# A minibinder against a Megamonas DUF3850 protein

The target is a DUF3850 domain-containing protein from Megamonas, possibly a single domain of it: MFTLNKIKFFCTKKVNDLSKNSINFKLEMNEAIEKFLKEDWGDISKEDFVMNDKALKTGDRIIAKYKCKEYKDIYIIADTVLNNNAYEHASILFVDEY

The starting binder has 85 residues: MWDELEELAEEAFRRYGGLVLAIGAPLSFEVEFGGREVNVTLIKVPREDDDDPDDPRNARIYVNVEVEDDDGLVELLYRKFEVEN

Backbone model:
Amino acid sequence: MFTLNKIKFFCTKKVNDLSKNSINFKLEMNEAIEKFLKEDWGDISKEDFVMNDKALKTGDRIIAKYKCKEYKDIYIIADTVLNNNAYEHASILFVDEY
Amino acid sequence: MWDELEELAEEAFRRYGGLVLAIGAPLSFEVEFGGREVNVTLIKVPREDDDDPDDPRNARIYVNVEVEDDDGLVELLYRKFEVEN
Repeated sequence: MFTLNKIKFFCTKKVNDLSKNSINFKLEMNEAIEKFLKEDWGDISKEDFVMNDKALKTGDRIIAKYKCKEYKDIYIIADTVLNNNAYEHASILFVDEY
Repeated sequence: MWDELEELAEEAFRRYGGLVLAIGAPLSFEVEFGGREVNVTLIKVPREDDDDPDDPRNARIYVNVEVEDDDGLVELLYRKFEVEN
């Protein structure tokens, strides 16, 4: 199993700008991060949820999506580095930035 | 690096965590760190959705440390600290 406990988060400039200017969005983003770390992939199909659960075993890319009220929904996308059995970094971006 | 941002988040919690008086009322500031502008935000939130928000032992502090980079992505360190008692 690949761990999520070593993840370093990055976000796009647009996500960062909104998070600095909206406490409501910053809270939505932090809650999305919390869900992601608990393996709750958010507002995705059952098929994609199963794919992400399988990715924990294989090290494939994880793509989670979270509904946000302040602006647009966000993705959290995580990738592995080959030699650590861990997801090493995740990017937070609006759905229209993918 | 990332280790330095973790130390900054821990120091911010230690120095300013007690100044975050109300749930949902952030404390935010900018510091220079390694020649770069770093934004730090502390936010007090309920520990669980069903926790009593008036009990200070049911709160946690999010610390977000954000470092802007010209290369398109912003480094985001997120730490959650439990309010002690």

The target site combines a strand, K8 to C11, with a helical surface running from K13 to K38. All structures and binding outcomes here are computational predictions, not measurements. Each variant is compared with its parent, the best design up to that point.

## The target strand and the neighbouring helical face

L73M with E75M greatly improves the modelled interface. The starting binder has no well-defined position on the target, whereas now M73 lies against target F10, C11 and T12, and M75 also meets F10. Flexible nonpolar side chains plausibly suit this aromatic patch, though the two contributions cannot be separated. Both methionines are carried forward.

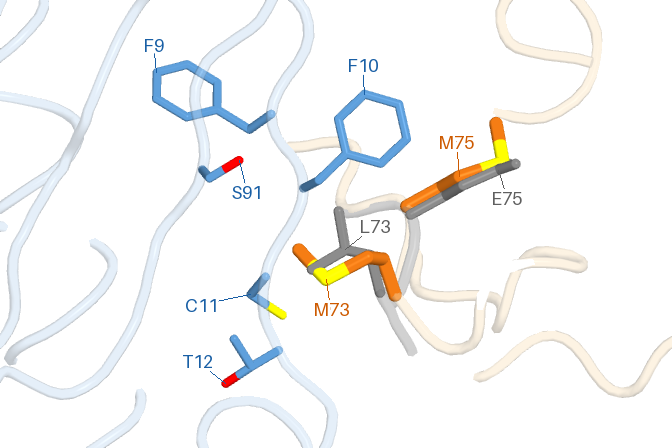
L73M and E75M near target F10, C11 and T12, with old side chains gray, new ones orange and target residues blue. These views use one predicted model apiece and draw its polar contacts as dashes; the discussion ignores those that don't recur across predictions.

N64Y with V74A is predicted to weaken binding sharply. In the binder's third strand, Y64 retains the hydrogen bond to target N30 and adds packing. In the fourth, A74 keeps its backbone hydrogen bond to target C11 but no longer packs against it. Binder I43, Y78 and K80 also lose contacts, suggesting a wider shift.

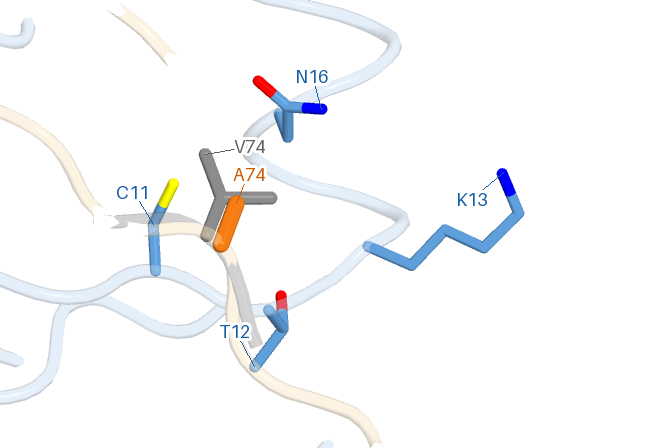
V74A beside target C11 and N16.

With Y62F and L76D, the modelled interface deteriorates. F62 adds target L27 to its contact with N30. D76 preserves the backbone bond to target F9 but gives up leucine's packing against F9 and M29. A carboxylate beside these nonpolar residues is the likelier culprit, though it is not tested alone.

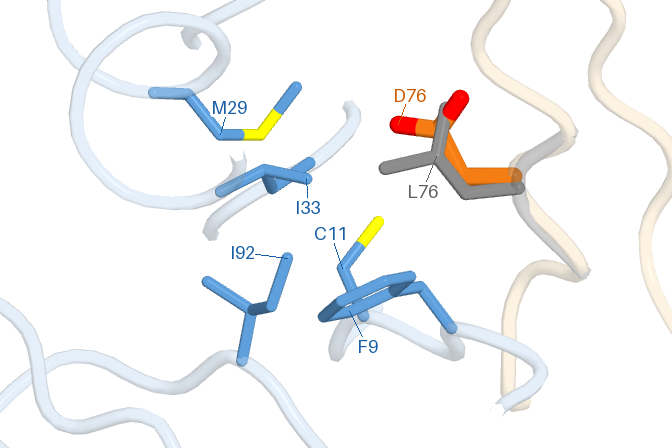
L76D near target F9 and M29.

Pairing E68K with V74A makes the modelled interface deteriorate badly. Binder E68 only grazes target K13, and K68 has no lasting contact. A74 again loses its packing on target C11. This recurring loss suggests that valine's branched side chain matters, although both alanine variants carry another mutation.

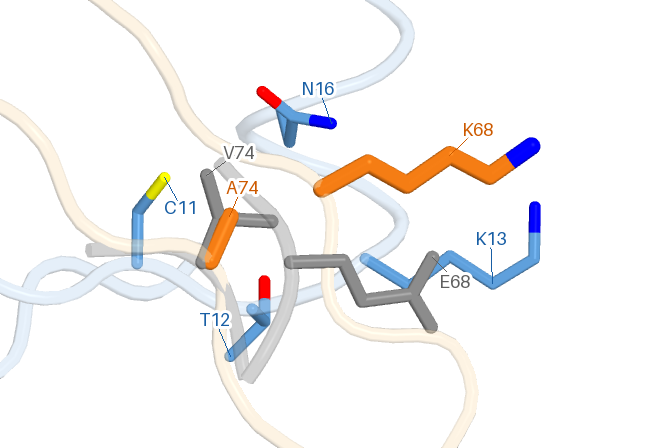
V74A and E68K with target C11, K13 and N16.

W2F, in the binder's first helix, is predicted to weaken binding substantially. Phenylalanine touches the same target residues as tryptophan, K8 and F10, so the contacts alone do not explain the drop. The larger indole may cover them more completely.

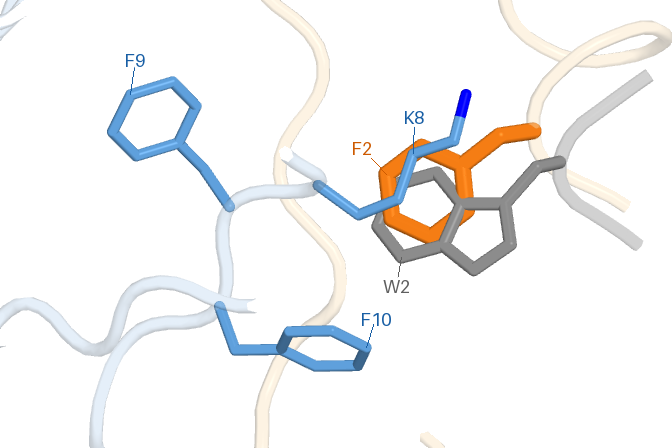
W2F next to target K8 and F10.

## The helical face and its margins

Y78S causes a severe deterioration of the modelled interface. The parent's tyrosine, on the fourth strand, rests against target N30, I33 and E34 and hydrogen-bonds to E34. With serine, the binder cannot be placed reliably. A hydroxyl alone apparently cannot replace the ring's packing surface.

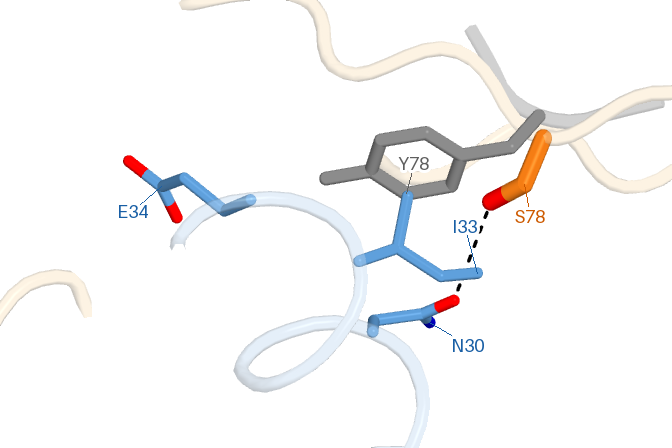
Y78S with target N30, I33 and E34.

Combining I43K and Y78H is predicted to weaken binding drastically, and again no dependable docking emerges. Binder I43, on the second strand, normally nestles among target I23, K26 and L27. Lysine would bring positive charge beside K26, while histidine offers a smaller, more polar ring at 78. Either could be responsible.

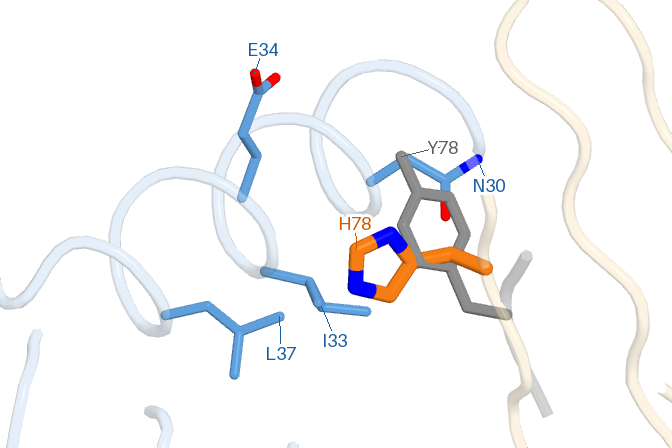
Y78H near target N30, I33 and E34.

The modelled interface deteriorates with I43Y alone. Tyrosine still reaches target I23, K26 and L27 and adds a hydrogen bond to N30. However, binder E66 loses its salt bridge to target K26, and binder L76 loses its packing on target F9. The bulkier ring may disturb how the sheet sits.

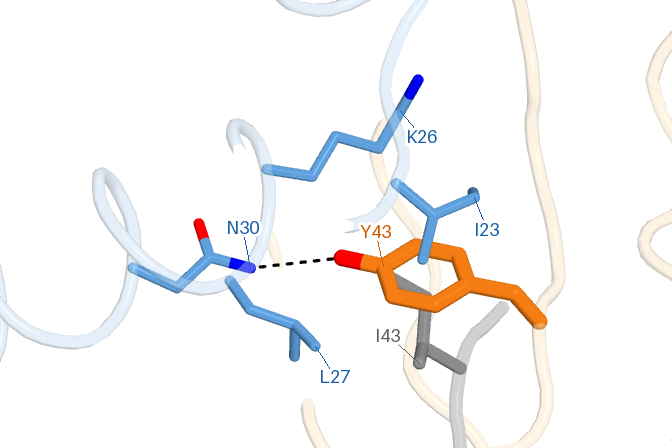
I43Y among target I23, K26, L27 and N30.

For W2D, the prediction is much weaker binding. Aspartate forms a salt bridge with target K8 but abandons F10, and binder I43 loses target I23. Together with W2F, this suggests that the position needs tryptophan's broad surface more than a complementary charge.

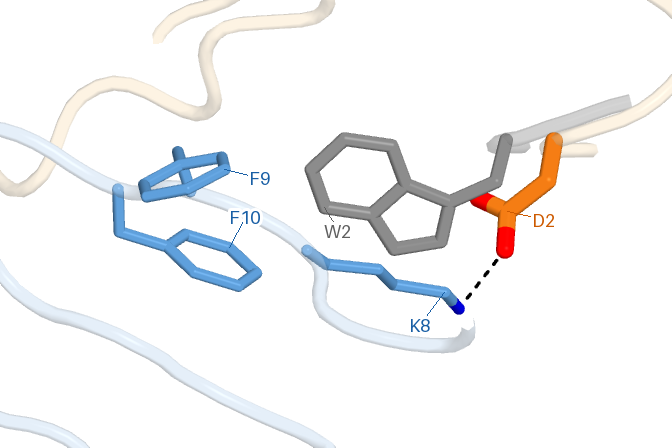
W2D beside target K8 and F10.

When I43S and E66N are introduced together, the modelled interface deteriorates greatly. No reliable arrangement of the complex remains. Serine removes most of the nonpolar side chain facing target I23 and L27, and neutral asparagine cannot reproduce the third-strand salt bridge to target K26.

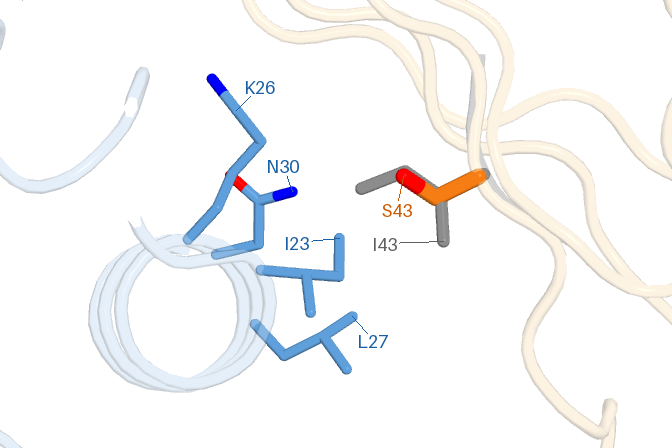
I43S, overlaid on the parent's pose, with target I23, K26 and L27.

E48S with D69Y is also predicted to weaken binding considerably. Binder position 48, in a loop, has no persistent target contact before or after, and Y69 loses aspartate's glancing contact with target F10. Binder M73 slips off target T12 while hydrogen bonds appear elsewhere. These changes offer no clear explanation for so large an effect.

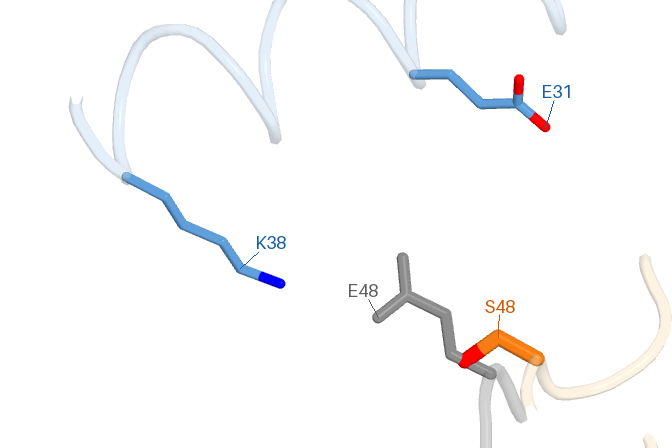
E48S with target E31 and K38.

I43Q plus E66S brings a steep deterioration of the modelled interface, leaving the binder's placement uncertain. Glutamine is longer than serine but still polar, and position 66 again lacks its charge. Nonpolar packing and the salt bridge around target K26 are changed together, so their relative importance stays unresolved.

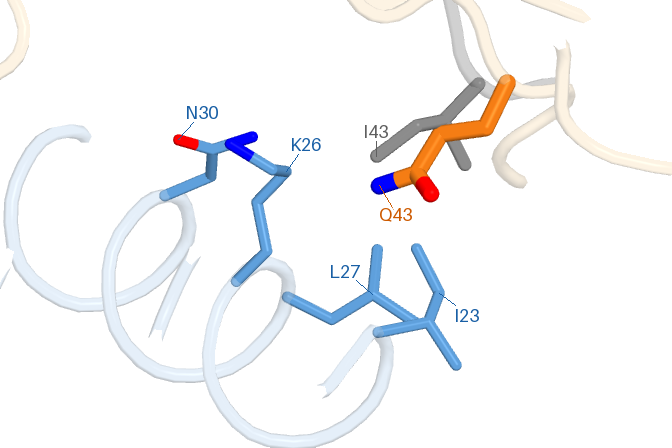
I43Q, superposed on the parent's pose, with target I23, K26 and L27.

## Around target N30 and E34

Y62W with Y78F is predicted to strengthen binding. On the third strand, tyrosine packs only against target N30, whereas tryptophan spans L27, N30 and E31. F78 keeps its packing against target N30, I33 and E34 without the hydrogen bond, which appears dispensable here. Wider coverage by W62 is a plausible but unisolated cause. This variant becomes the parent.

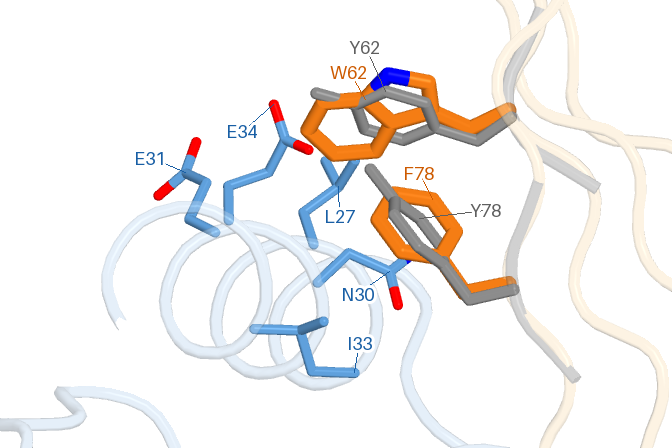
Y62W and Y78F against target L27, N30, E31, I33 and E34.

The modelled interface improves with K80S. Binder K80 packs against target E34 and forms a salt bridge with it, while serine only brushes it. Meanwhile, binder W62 gains a hydrogen bond to E34, so shortening the side chain may free that glutamate to meet the indole. S80 is kept.

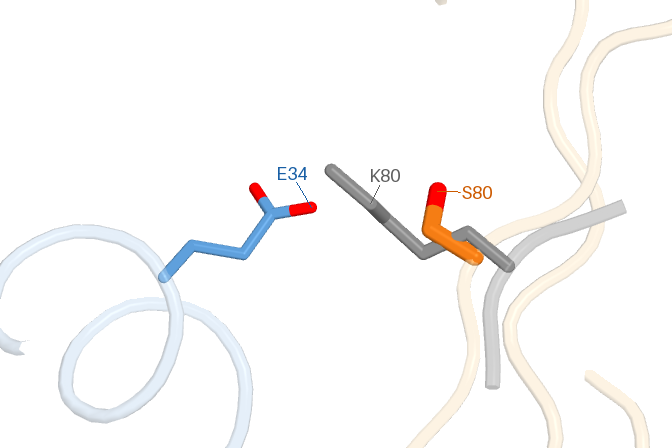
K80S beside target E34.

## From target K13 along the helical face

Adding N39E and D69F to this parent is predicted to weaken binding. Position 39, on the second strand, remains only marginally in touch with target K20, and F69 loses the faint contact with target F10. Binder E68 gains a salt bridge to target K20, but binder I43 loses target I23. Neither mutation gains a contact of its own, and the cause is unclear.

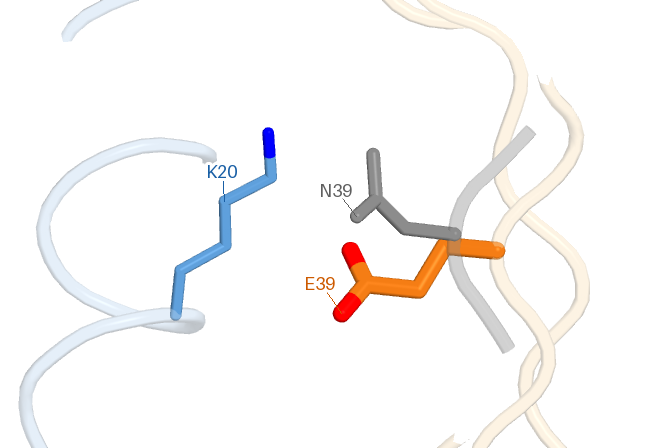
N39E near target K20.

Under N64L and E68L, the modelled interface deteriorates markedly. L64 packs against target K26 and N30 but cannot make asparagine's hydrogen bond to N30. In this parent E68 forms a salt bridge with target K13, which leucine exchanges for packing on K20. Nonpolar contact seems a poor substitute for these polar pairings.

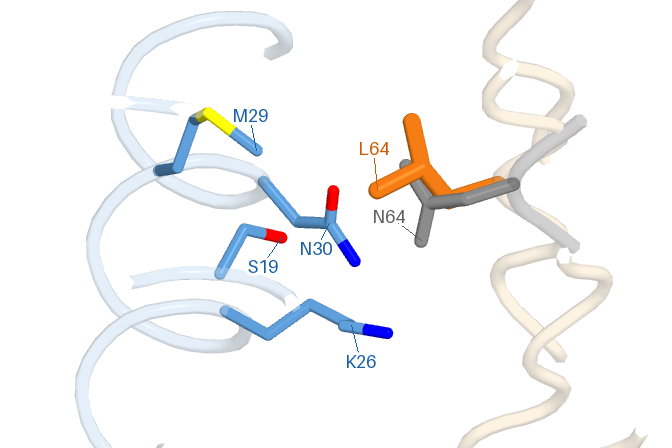
N64L with target K26 and N30.

E66R with M75F is predicted to weaken binding by a wide margin. Arginine hydrogen-bonds to target N16 and S19 but turns the salt bridge with K26 into a meeting of like charges. F75 still touches target F10, yet binder W2 loses that contact. Repulsion and crowding around F10 could both contribute.

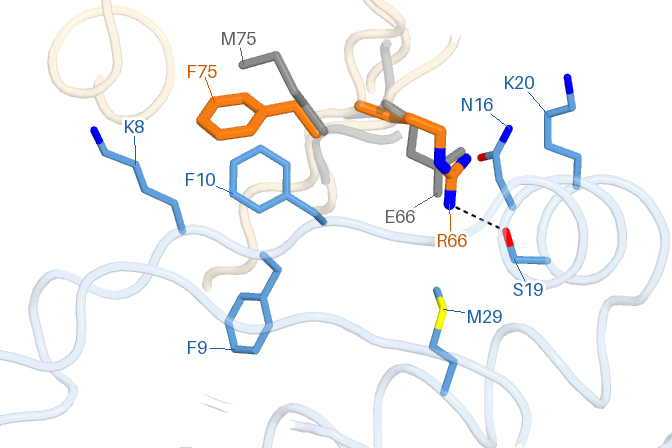
E66R and M75F with target F10, N16, S19 and K20.

With E66D and F78P, the modelled interface deteriorates. Aspartate keeps the charge but loses the salt bridge to target K26, probably for lack of reach, and only skims N16 and K20. Proline touches target F9 and I33 but gives up N30 and E34, and it generally fits strands poorly.

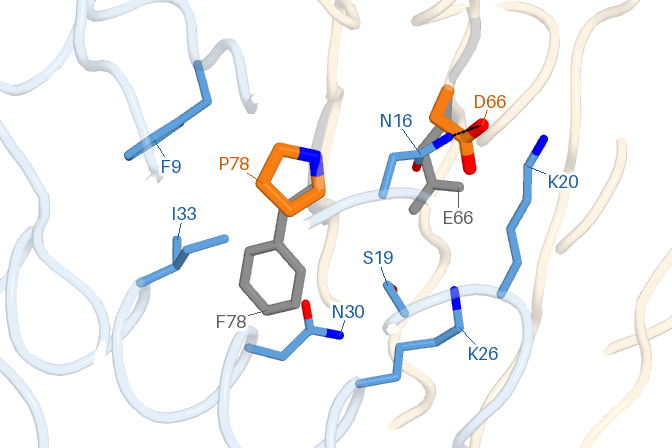
E66D and F78P with target F9, N16, K20, K26, N30 and I33.

## What the target asks of a binder

The best design carries Y62W, L73M, E75M, Y78F and K80S. It has a confidently modelled interface and is predicted to bind far more strongly than the starting binder: MWDELEELAEEAFRRYGGLVLAIGAPLSFEVEFGGREVNVTLIKVPREDDDDPDDPRNARIWVNVEVEDDDGMVMLLFRSFEVEN

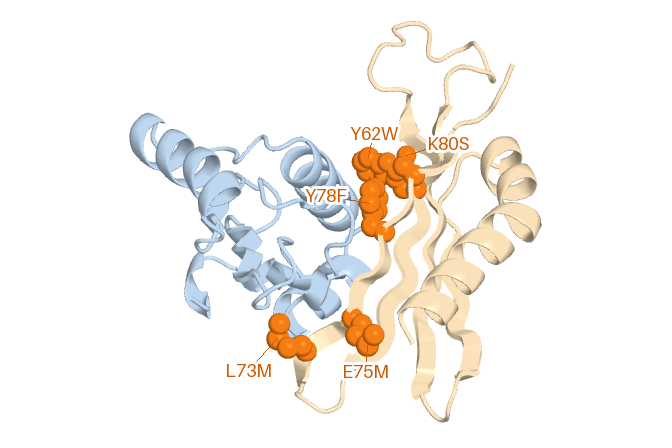
The final complex, with the target pale blue, the binder pale orange and side chains that differ from the start as orange spheres.

The predictions favor a binder strand that pairs with the target's, through backbone bonds from V74 to target C11 and from L76 to target F9, with both nonpolar side chains retained. Target F10 is best covered by binder M73, M75 and W2, where neither phenylalanine nor aspartate replaces the tryptophan.

On the helical face, they favor a compact hydrophobe, binder I43, against target I23, K26 and L27, and aromatic rings at binder 62 and 78 around target N30 to E34. Serine does better than lysine at binder 80. The preferred polar contacts join binder N64 to target N30, binder E66 to target K26 and binder E68 to target K13, although these positions were only changed alongside others. Binder R60 also pairs with target E34, and binder E48 with target K38.

The predictions argue against shrinking side chains at binder 2, 74 or 78, putting bulky or polar residues at 43, placing charge at 76, and shortening, neutralizing or reversing the glutamate at 66. Much of that evidence comes from paired mutations. A new hydrogen bond or salt bridge is no guarantee of improvement, especially when existing packing is lost.